# Reading an antibody interface on a UPF0033 domain

A tyrosine sits between a phenylalanine and a cysteine in a loop of the target, a UPF0033 domain-containing protein from unclassified Euryarchaeota. That loop and a nearby acidic helix form much of the site for an antibody Fv. All structures and binding outcomes here are computational estimates, and none has been measured.

Target: MSKVRRVDVLGFYCPVPVHEARRALNEMKEGEILEVISDDPETLHDIPALVARLNITLESVTENAGEFTFRLKNSEGKK

Starting design: VH: DVQLQESGPGLVKPSQSLSLTCSVTGYSITSRSYWNWIRQFPGNKLEWMGYITSEGYTSYNPSLKNRVSITRDTSKNQFFLKLNSVTAEDTARYYCTRSRSQIWYWGQGTLVTVSA VL: DIVMTQSQKFMSTSVGDRVSITCKASQNILDLLAWYQQKPGQSPKLLIYSASNRFTGVPDRFTGSGSGTDFTLTINNMKSEDLADYFCQQGYMKPTTFGAGTKLELK

Computed backbone of the complex, before any changes:
């Protein structure tokens, strides 16, 4: 089973959530999962852009009461 | 360039609600930005009141104890401030602002006096 | 909330001087600090964003420095039109907060 790491960036403005997500991914092994929890709506644009730039996988984005959970797999993206 | 213009009554009685309009030109309020309200008290102290985003999400300063709401009308390219149960301590100059990427653009501000 | 402290409320200066205004954050805010100029009856004007980047149209005599908790706005070759209030603002976490300001006055 892939290890899941969580990064809680509630309350922070852009660019902090993206920087913390990138930092966490750099410390992680291939195939590990990162969950980023944010309440900054700019992350709805910035996290997918990061995923595309790194050519990794965005598995899901869920929203509950203005809090967003991004699930990123640290592996090359698929079609 | 983006231009922000505040409007609304300059005098409000205690216990009533303060309502202000920000009219935005040169940029759509549905384009990626935070649309904020900030007030400046006598003595120059500044307080962020809250925002509405281009996607319609809101966030408010907890110091306002749920007295504040921010809404918008995208067809008029306007966003609004409502502050309930005002007292003389709410007398301030109210600014609407646009922020993105650590850059803030300010309207000219409108003075609101709360007095009997 | 993050408290932004400008320890000097007033600073006396002369035209041509080098002036340094300080701002201290109650915790690490990286470089996510802005400086504003405000003259009586006007809205704040952005001078510096992200600690050291001059905003468009701001004269190069204005420079920003610092990171973490300690930040400085420096005005080289002070001019009479630079007499104003100066505020810092942190853009690190909600709610965004401001310093109380430093008023620049002639000697």
């Amino acid at each position: 089973m892939s290890k899941v790491r969580r990064v809680d960036v509630l309350g922070f403005y852009c660019p902090v959530p993206v920087h913390e997500a990138r930092r966490a991914l750099n410390e992680m092994k291939e195939g590990e999962i990162l969950e980023v929890i944010s309440d900054d709506p700019e992350t709805l644009h910035d996290i997918p852009a990061l995923v595309a730039r790194l050519n990794i996988t965005l598995e899901s984005v869920t929203e509950n009461a203005g809090e967003f959970t991004f699930r990123l797999k640290n592996s090359e993206g698929k079609k | 360039d983006v231009q922000l213009q505040e409007s609304g009554p300059g005098l409000v009685k205690p216990s009533q609600s303060l309502s202000l309009t920000c009219s935005v030109t040169g940029y759509s309020i549905t384009s990626r930005s935070y649309w904020n309200w900030i007030r400046q008290f006598p003595g120059n102290k500044l307080e962020w009141m809250g925002y509405i985003t281009s996607e319609g999400y809101t966030s408010y300063n907890p110091s306002l104890k749920n007295r504040v709401s921010i809404t918008r009308d995208t067809s008029k390219n306007q966003f609004f401030l409502k502050l309930n149960s005002v007292t003389a301590e709410d007398t301030a100059r109210y600014y609407c602002t646009r922020s993105r990427s650590q850059i803030w653009y300010w309207g000219q501000g409108t003075l609101v006096t709360v007095s009997a | 909330d993050i408290v932004m402290t400008q320890s000097q409320k007033f600073m006396s200066t002369s035209v041509g001087d080098r002036v340094s205004i300080t701002c201290k954050a109650s915790q690490n805010i990286l470089d996510l600090l802005a400086w504003y100029q405000q003259k009586p009856g006007q809205s704040p004007k952005l001078l510096i964003y992200s600690a050291s980047n001059r905003f468009t149209g701001v004269p190069d005599r204005f420079t920003g420095s610092g990171s973490g908790t300690d930040f400085t706005l420096t005005i080289n070759n002070m001019k009479s039109e630079d007499l104003a209030d100066y505020f810092c603002q942190q853009g690190y976490m909600k709610p965004t907060t401001f310093g109380a300001g430093t008023k620049l006055e002639l000697k």

Numbering is sequential along each chain. Antibody residues are marked VH or VL, and unmarked residues belong to the target. At each step, a script mutates the reference, meaning the best design so far.

## The Tyr13 loop

Problem 1. VH T58I and R100Y replace residues with no steady target contact. They come with VL Y92V and M93K, where both old residues pack against Phe12, and VL Tyr92 also meets Val16 and the Tyr13 backbone. Does predicted binding improve, weaken or hold?

Solution. It likely improves, and this becomes the reference. VL Val92 and Lys93 keep Phe12, and the backbone hydrogen bond to Tyr13 survives, though the Val16 contact goes. VH Tyr100 grazes Glu42, Ile58 stays clear, and Tyr57 gains Leu44. No single mutation can take the credit.

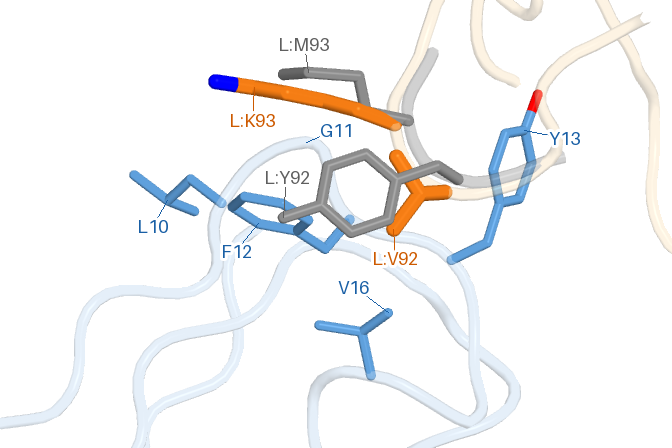
VL Y92V and M93K near Phe12, Tyr13 and Val16, with old side chains gray, new ones orange and target residues blue. These views use one predicted model apiece and draw its polar contacts as dashes; some don't hold up in repeat predictions, and the text doesn't count them.

Problem 2. VH S101N changes a residue with no steady contact, and VL T96D one that only brushes Tyr13. Should this variant bind more or less avidly than the reference?

Solution. More avidly, by prediction, so both mutations carry forward. VL Asp96 packs against Tyr13 and hydrogen-bonds to it, while VH Tyr34 and Tyr51 close around the same residue. A carboxylate suits a tyrosine hydroxyl, which may explain the gain, although VH Asn101, still without steady contact, could contribute indirectly.

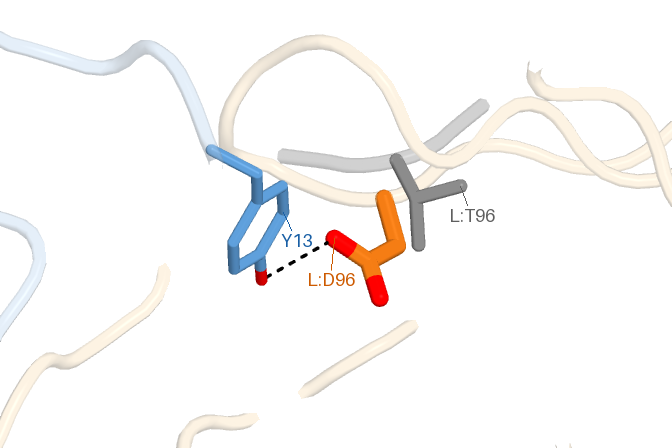
VL T96D beside Tyr13.

## The acidic helix and neighbouring strands

Problem 3. VH Arg32 forms salt bridges with Glu42 and Asp46. VH Tyr57 packs against Pro41, Leu44, Glu63 and Phe68, hydrogen-bonding to Glu63. VL Lys93 covers Gly11 and Phe12, and VL Lys94 pairs with Asp39. What is your verdict on VH R32H and Y57R with VL K93V and K94S?

Solution. Very unfavourable: predicted binding falls sharply, and no reliable pose emerges. Removing positive charges that face acidic residues is a plausible cause.

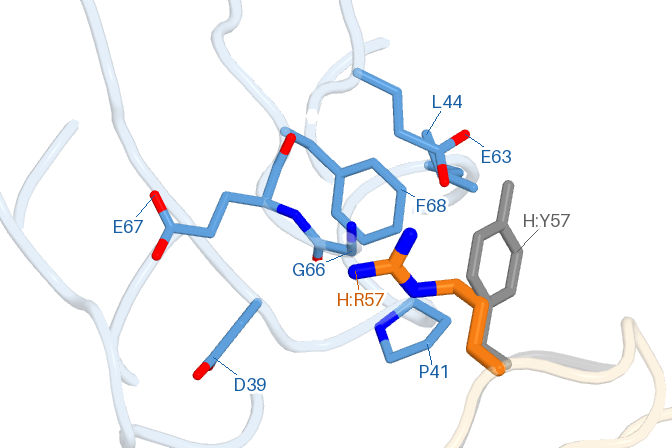
VH Y57R laid onto the reference pose near Pro41, Leu44, Glu63 and Phe68.

Problem 4. VH Y57F removes the hydroxyl from the residue bonded to Glu63, and VL D96G removes the side chain bonded to Tyr13. What happens to predicted binding?

Solution. It likely goes down. VH Phe57 keeps Pro41, Leu44 and Phe68 but loses Glu63, and VL Gly96 scarcely reaches Tyr13. Either missing hydrogen bond could be responsible.

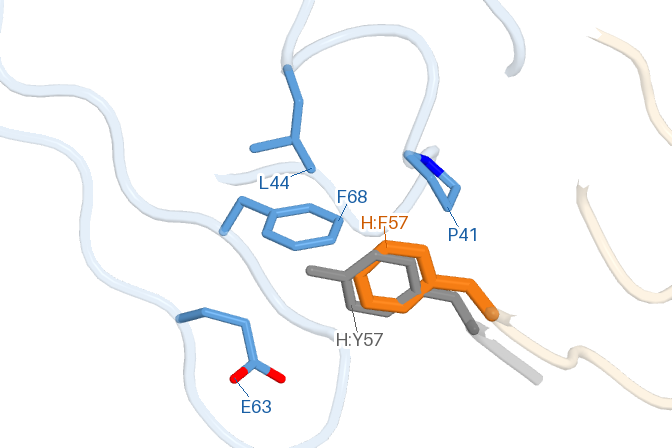
VH Y57F among Pro41, Leu44, Glu63 and Phe68.

Problem 5. VH Tyr34, VH Tyr51 and VL Asp96 surround Tyr13. VH Tyr34 also bonds to Asp40 and meets Glu42, which VH Tyr100 grazes. What is the net effect of VH Y34M, Y51H and Y100V with VL D96E?

Solution. A predicted net loss. The replacements around Tyr13 still touch it, and VL Glu96 retains the hydrogen bond. However, VH Met34 loses Asp40 and Glu42, and VH Tyr57 slides off Pro41 and Leu44. Covering Tyr13 is apparently not enough.

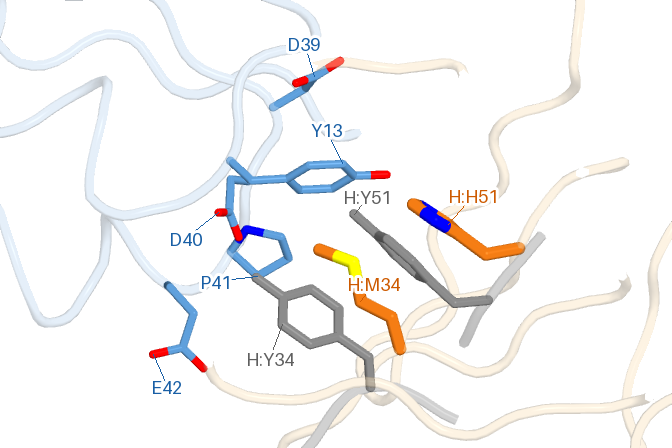
VH Y34M and Y51H near Tyr13, Asp40 and Glu42.

## Pro15 and the VL contacts

Problem 6. VL Leu32 rests against Pro15. Would VL L32R hurt predicted binding?

Solution. No, it is essentially neutral in the model, and the reference stands. VL Arg32 keeps Pro15 and hydrogen-bonds to the Cys14 backbone. The cost of taking water away from arginine may offset that bond.

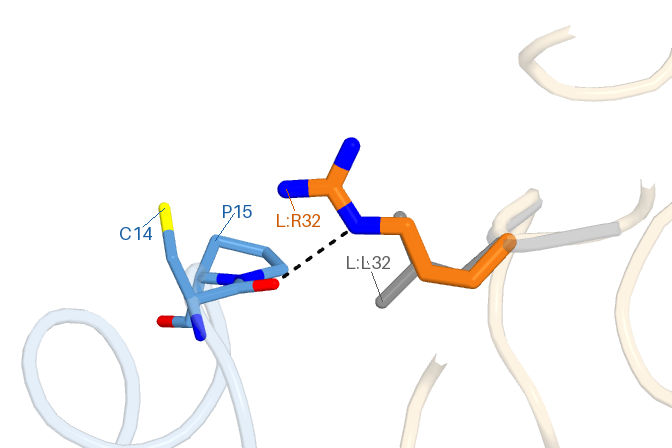
VL L32R beside Cys14 and Pro15.

Problem 7. VH R32K and Y57V alter the partners of Glu42, Asp46 and the Phe68 patch. VL V92T and D96W alter those of Phe12 and Tyr13. Estimate whether binding improves, weakens or holds.

Solution. It likely weakens greatly, with no dependable pose. Lysine preserves the charge at VH 32, but valine shortens VH 57 and tryptophan may crowd Tyr13. Their effects cannot be separated.

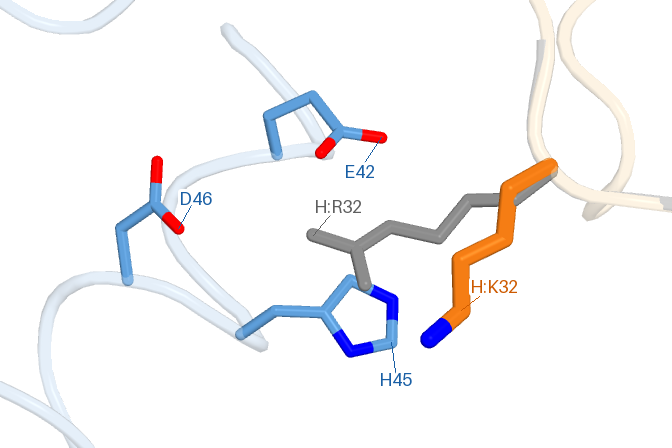
VH R32K laid onto the reference pose near Glu42, His45 and Asp46.

Problem 8. VL Leu30 skims Val16 and His19, VL Gly91 skims Tyr13, VL Val92 meets Phe12, and VL Asp96 bonds to Tyr13. With VL L30V, G91V, V92I and D96F, should binding be more or less avid?

Solution. Less avid, the model predicts. VL Ile92 gains Val16, and VH Ser99 now hydrogen-bonds to Tyr13. But VL Phe96 offers only packing, and VH Tyr51 and VL Lys94 lose their packing against Tyr13. Extra bulk may disturb the fit around that ring.

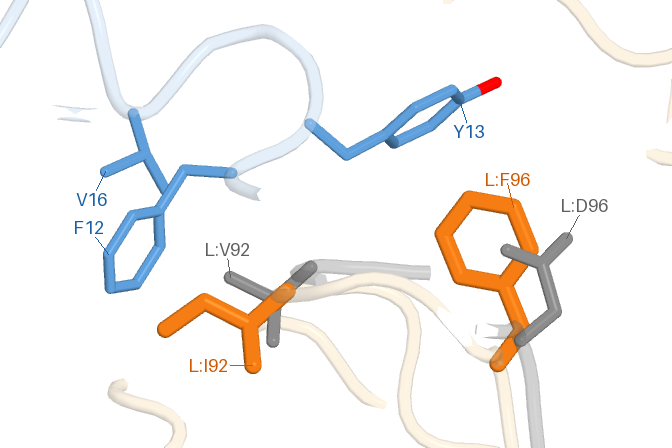
VL V92I and D96F near Phe12, Tyr13 and Val16.

## Around Pro41 and Phe68

Problem 9. VH Tyr57 spans Pro41, Leu44, Glu63 and Phe68. What is your verdict on VH Y57L alone?

Solution. Unfavourable: predicted binding drops. VH Leu57 keeps Pro41 and Phe68 but loses Leu44 and Glu63, and a new bond from VH Tyr100 to Glu42 does not compensate. The patch seems to need both reach and a polar tip.

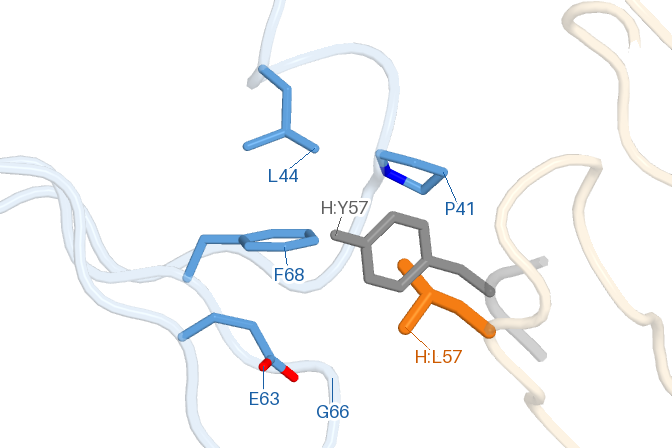
VH Y57L near Pro41, Leu44, Glu63 and Phe68.

Problem 10. VH Y57K replaces the ring beside Glu63 and Phe68, while VL K93W replaces the lysine over Gly11 and Phe12. What happens to predicted binding?

Solution. It likely goes far down, and the model finds no convincing pose. Lysine lacks tyrosine's flat face, and tryptophan may fit the loop poorly, but no contacts are available to check either idea.

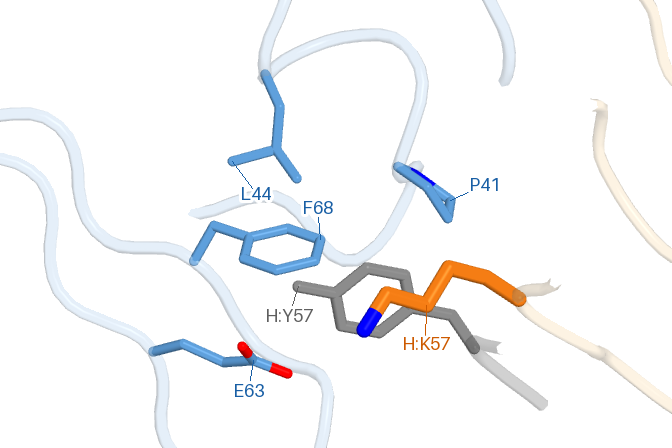
VH Y57K with Pro41, Leu44, Glu63 and Phe68.

Problem 11. VH Glu55 hydrogen-bonds to His45 but lies near the like-charged Glu42. What is the net effect of VH E55R together with Y57M, at the tyrosine bonded to Glu63?

Solution. A large predicted loss. VH Arg55 packs against Leu44 and gives up His45, while VH Met57 retains only Pro41 and Phe68. The lost hydrogen bonds and packing probably outweigh any relief from repulsion.

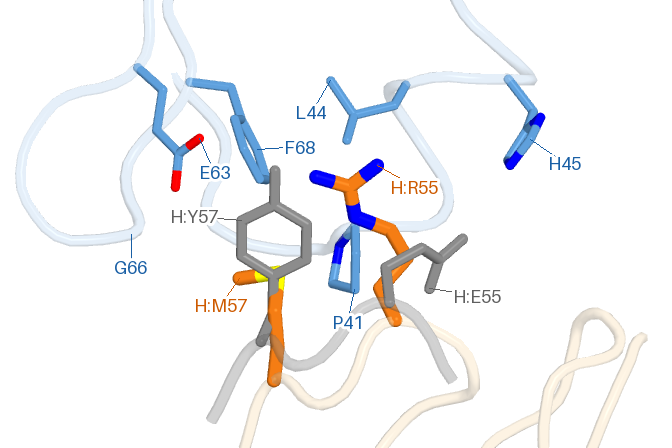
VH E55R and Y57M near Pro41, Leu44, His45 and Phe68.

## Asp39 and the loop backbone

Problem 12. VL Lys94 pairs with Asp39 and bonds to the Gly11 backbone, VL Val92 meets Phe12, VH Gln102 grazes Cys14, and VH Tyr57 covers the Phe68 patch. Would VH Y57N and Q102L with VL V92D and K94H hurt predicted binding?

Solution. Yes, it is expected to suffer badly, and no credible pose appears. Mostly neutral histidine is a poor substitute for lysine beside Asp39, and aspartate is an awkward neighbour for Phe12. Either could add to the loss of the VH 57 ring.

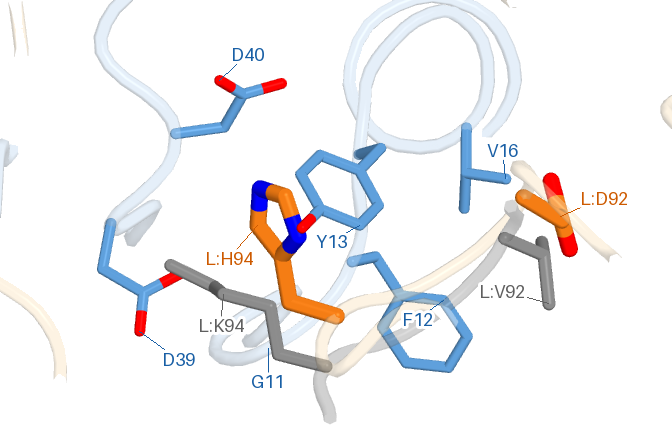
VL V92D and K94H laid onto the reference pose near Gly11, Phe12, Tyr13 and Asp39.

Problem 13. VL V92Y and K93M restore the starting residues beside Phe12. VL D96I replaces the hydrogen-bond partner of Tyr13, and VH N101D changes a residue without steady contact. Does predicted binding improve, weaken or hold?

Solution. It likely weakens greatly. VL Tyr92 regains Val16, but VL Met93 lacks the Gly11 contact and VL Ile96 only packs against Tyr13. VH Ser99 bonds to Tyr13 instead, apparently an inadequate exchange. The contacts do not fully explain so large a drop.

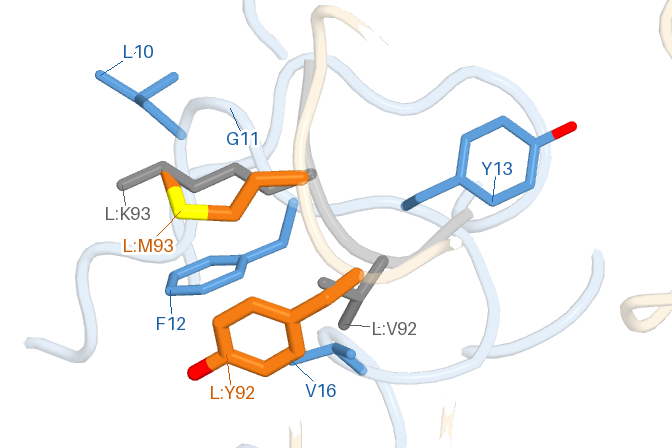
VL V92Y and K93M near Gly11, Phe12, Tyr13 and Val16.

## The Glu42 helix and its flanks

Problem 14. VH Tyr57 hydrogen-bonds to Glu63 while packing against Pro41, Leu44 and Phe68. Should VH Y57R alone bind more or less avidly?

Solution. Less avidly, by prediction. VH Arg57 forms a salt bridge with Glu63 and keeps Pro41 and Phe68, but loses Leu44. Charge pairing seems unable to replace the fit of the ring.

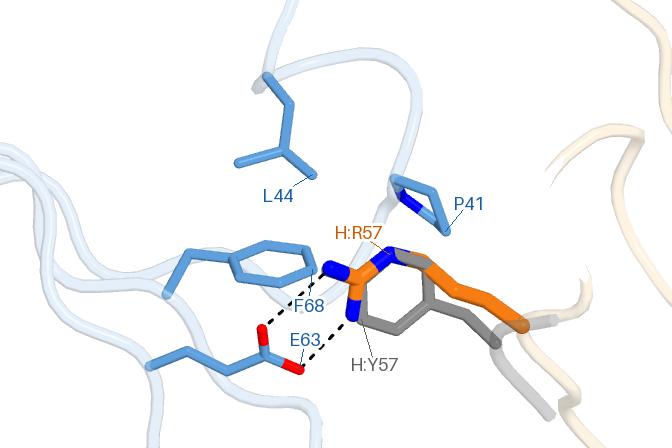
VH Y57R near Pro41, Leu44, Glu63 and Phe68.

Problem 15. VH Arg32 pairs with Glu42 and Asp46 and lies against His45. What is your verdict on VH R32Y?

Solution. Unfavourable: computed binding goes down. VH Tyr32 packs against His45 and hydrogen-bonds to it, but the salt bridges disappear. This acidic face probably prefers a positive partner.

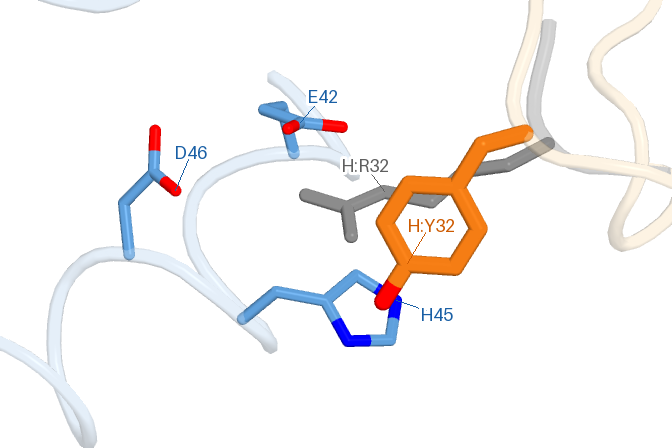
VH R32Y facing Glu42, His45 and Asp46.

Problem 16. VH Thr53 packs against Pro41. What happens to predicted binding with VH T53Y?

Solution. It likely goes up, and this becomes the reference. VH Tyr53 keeps Pro41 and adds a hydrogen bond to Glu42. VH Tyr51 also gains Pro41, and VH Tyr100 bonds to Glu42. Tyrosine probably suits this spot because its ring can cover proline while its hydroxyl reaches a carboxylate.

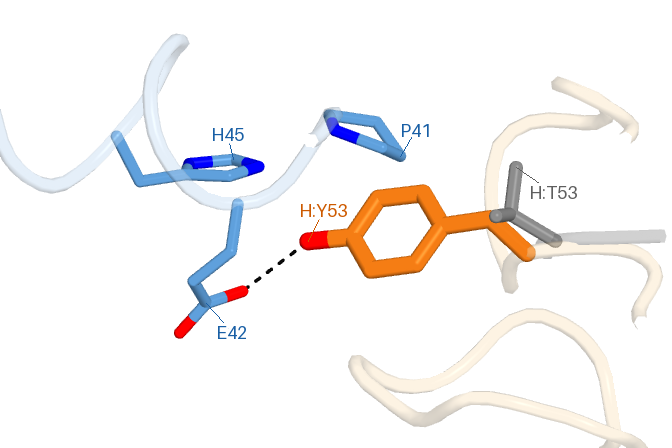
VH T53Y beside Pro41, Glu42 and His45.

Problem 17. VH Tyr34 contacts Tyr13 and Asp40, VH Tyr57 covers the Phe68 patch, VH Gln102 grazes Cys14, and VL Leu32 meets Pro15. What is the net effect of VH Y34S, Y57W and Q102L with VL L32F?

Solution. A large predicted loss. VH Ser34 and Leu102 make no steady contact, and VH Tyr51 leaves Tyr13. VH Trp57 gains Gly66 but loses Leu44 and the Glu63 hydrogen bond. VL Phe32 adds Val16, seemingly too little to compensate.

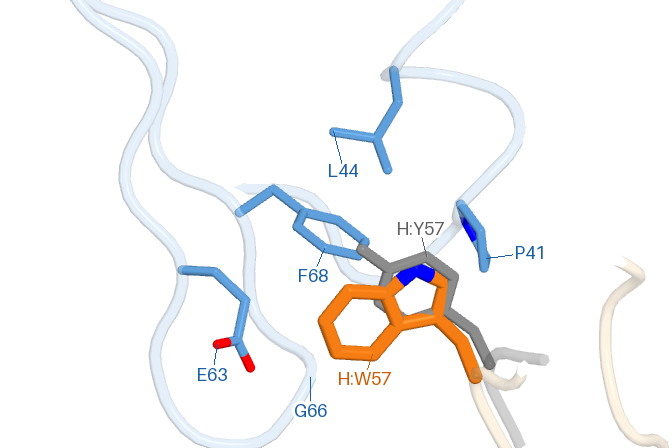
VH Y57W near Pro41, Leu44, Glu63 and Phe68.

Problem 18. VL Leu30 only brushes Val16. Would VL L30N hurt predicted binding?

Solution. No, it is essentially neutral in the model, and the reference stands. VL Asn30 brushes Val16 just as lightly, suggesting that this position carries little of the interface.

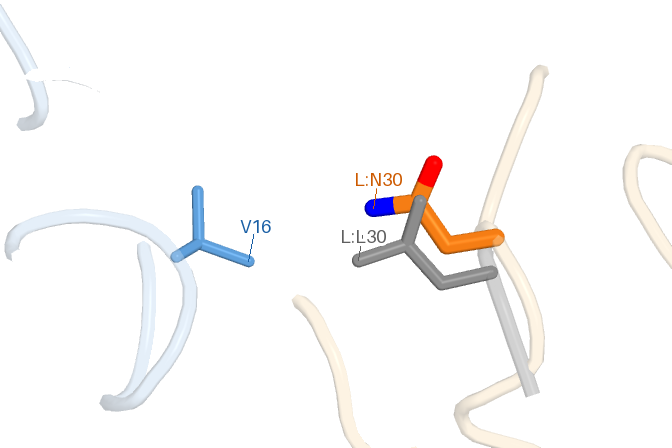
VL L30N near Val16.

## The whole interface

The best design comes from step 16 and carries VH T53Y, T58I, R100Y and S101N with VL Y92V, M93K and T96D. It is predicted to bind far better than the starting design, with a confidently modelled interface.

Final design: VH: DVQLQESGPGLVKPSQSLSLTCSVTGYSITSRSYWNWIRQFPGNKLEWMGYIYSEGYISYNPSLKNRVSITRDTSKNQFFLKLNSVTAEDTARYYCTRSYNQIWYWGQGTLVTVSA VL: DIVMTQSQKFMSTSVGDRVSITCKASQNILDLLAWYQQKPGQSPKLLIYSASNRFTGVPDRFTGSGSGTDFTLTINNMKSEDLADYFCQQGVKKPDTFGAGTKLELK

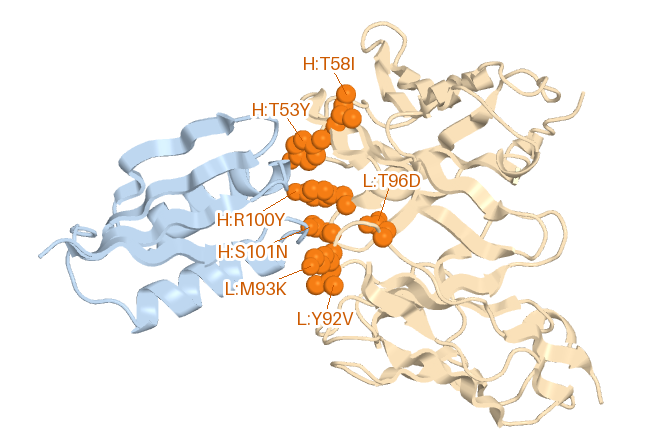
The final complex, with the target pale blue, the antibody pale orange and side chains that differ from the start as orange spheres.

The predictions favour enclosing Tyr13 with tyrosines at VH 34 and 51 and a short hydrogen-bond acceptor, aspartate, at VL 96. VL Val92 and Lys94 pair with the loop backbone, while VL Lys93 covers Gly11 and Phe12. Most evidence for these choices comes from combined mutations.

On the acidic side, they favour arginine at VH 32 for Glu42 and Asp46, lysine at VL 94 for Asp39, and glutamate at VH 55 for His45. Single mutations support VH Arg32 and the tyrosines at VH 53 and 57, each of which combines packing against Pro41 with a hydrogen bond to a glutamate. VL 30 and 32 tolerate the single changes tried.

The predictions weigh against replacing VH Tyr57, removing the positive charges opposite the acidic residues, or giving up the polar partner of Tyr13 at VL 96 for hydrophobic bulk.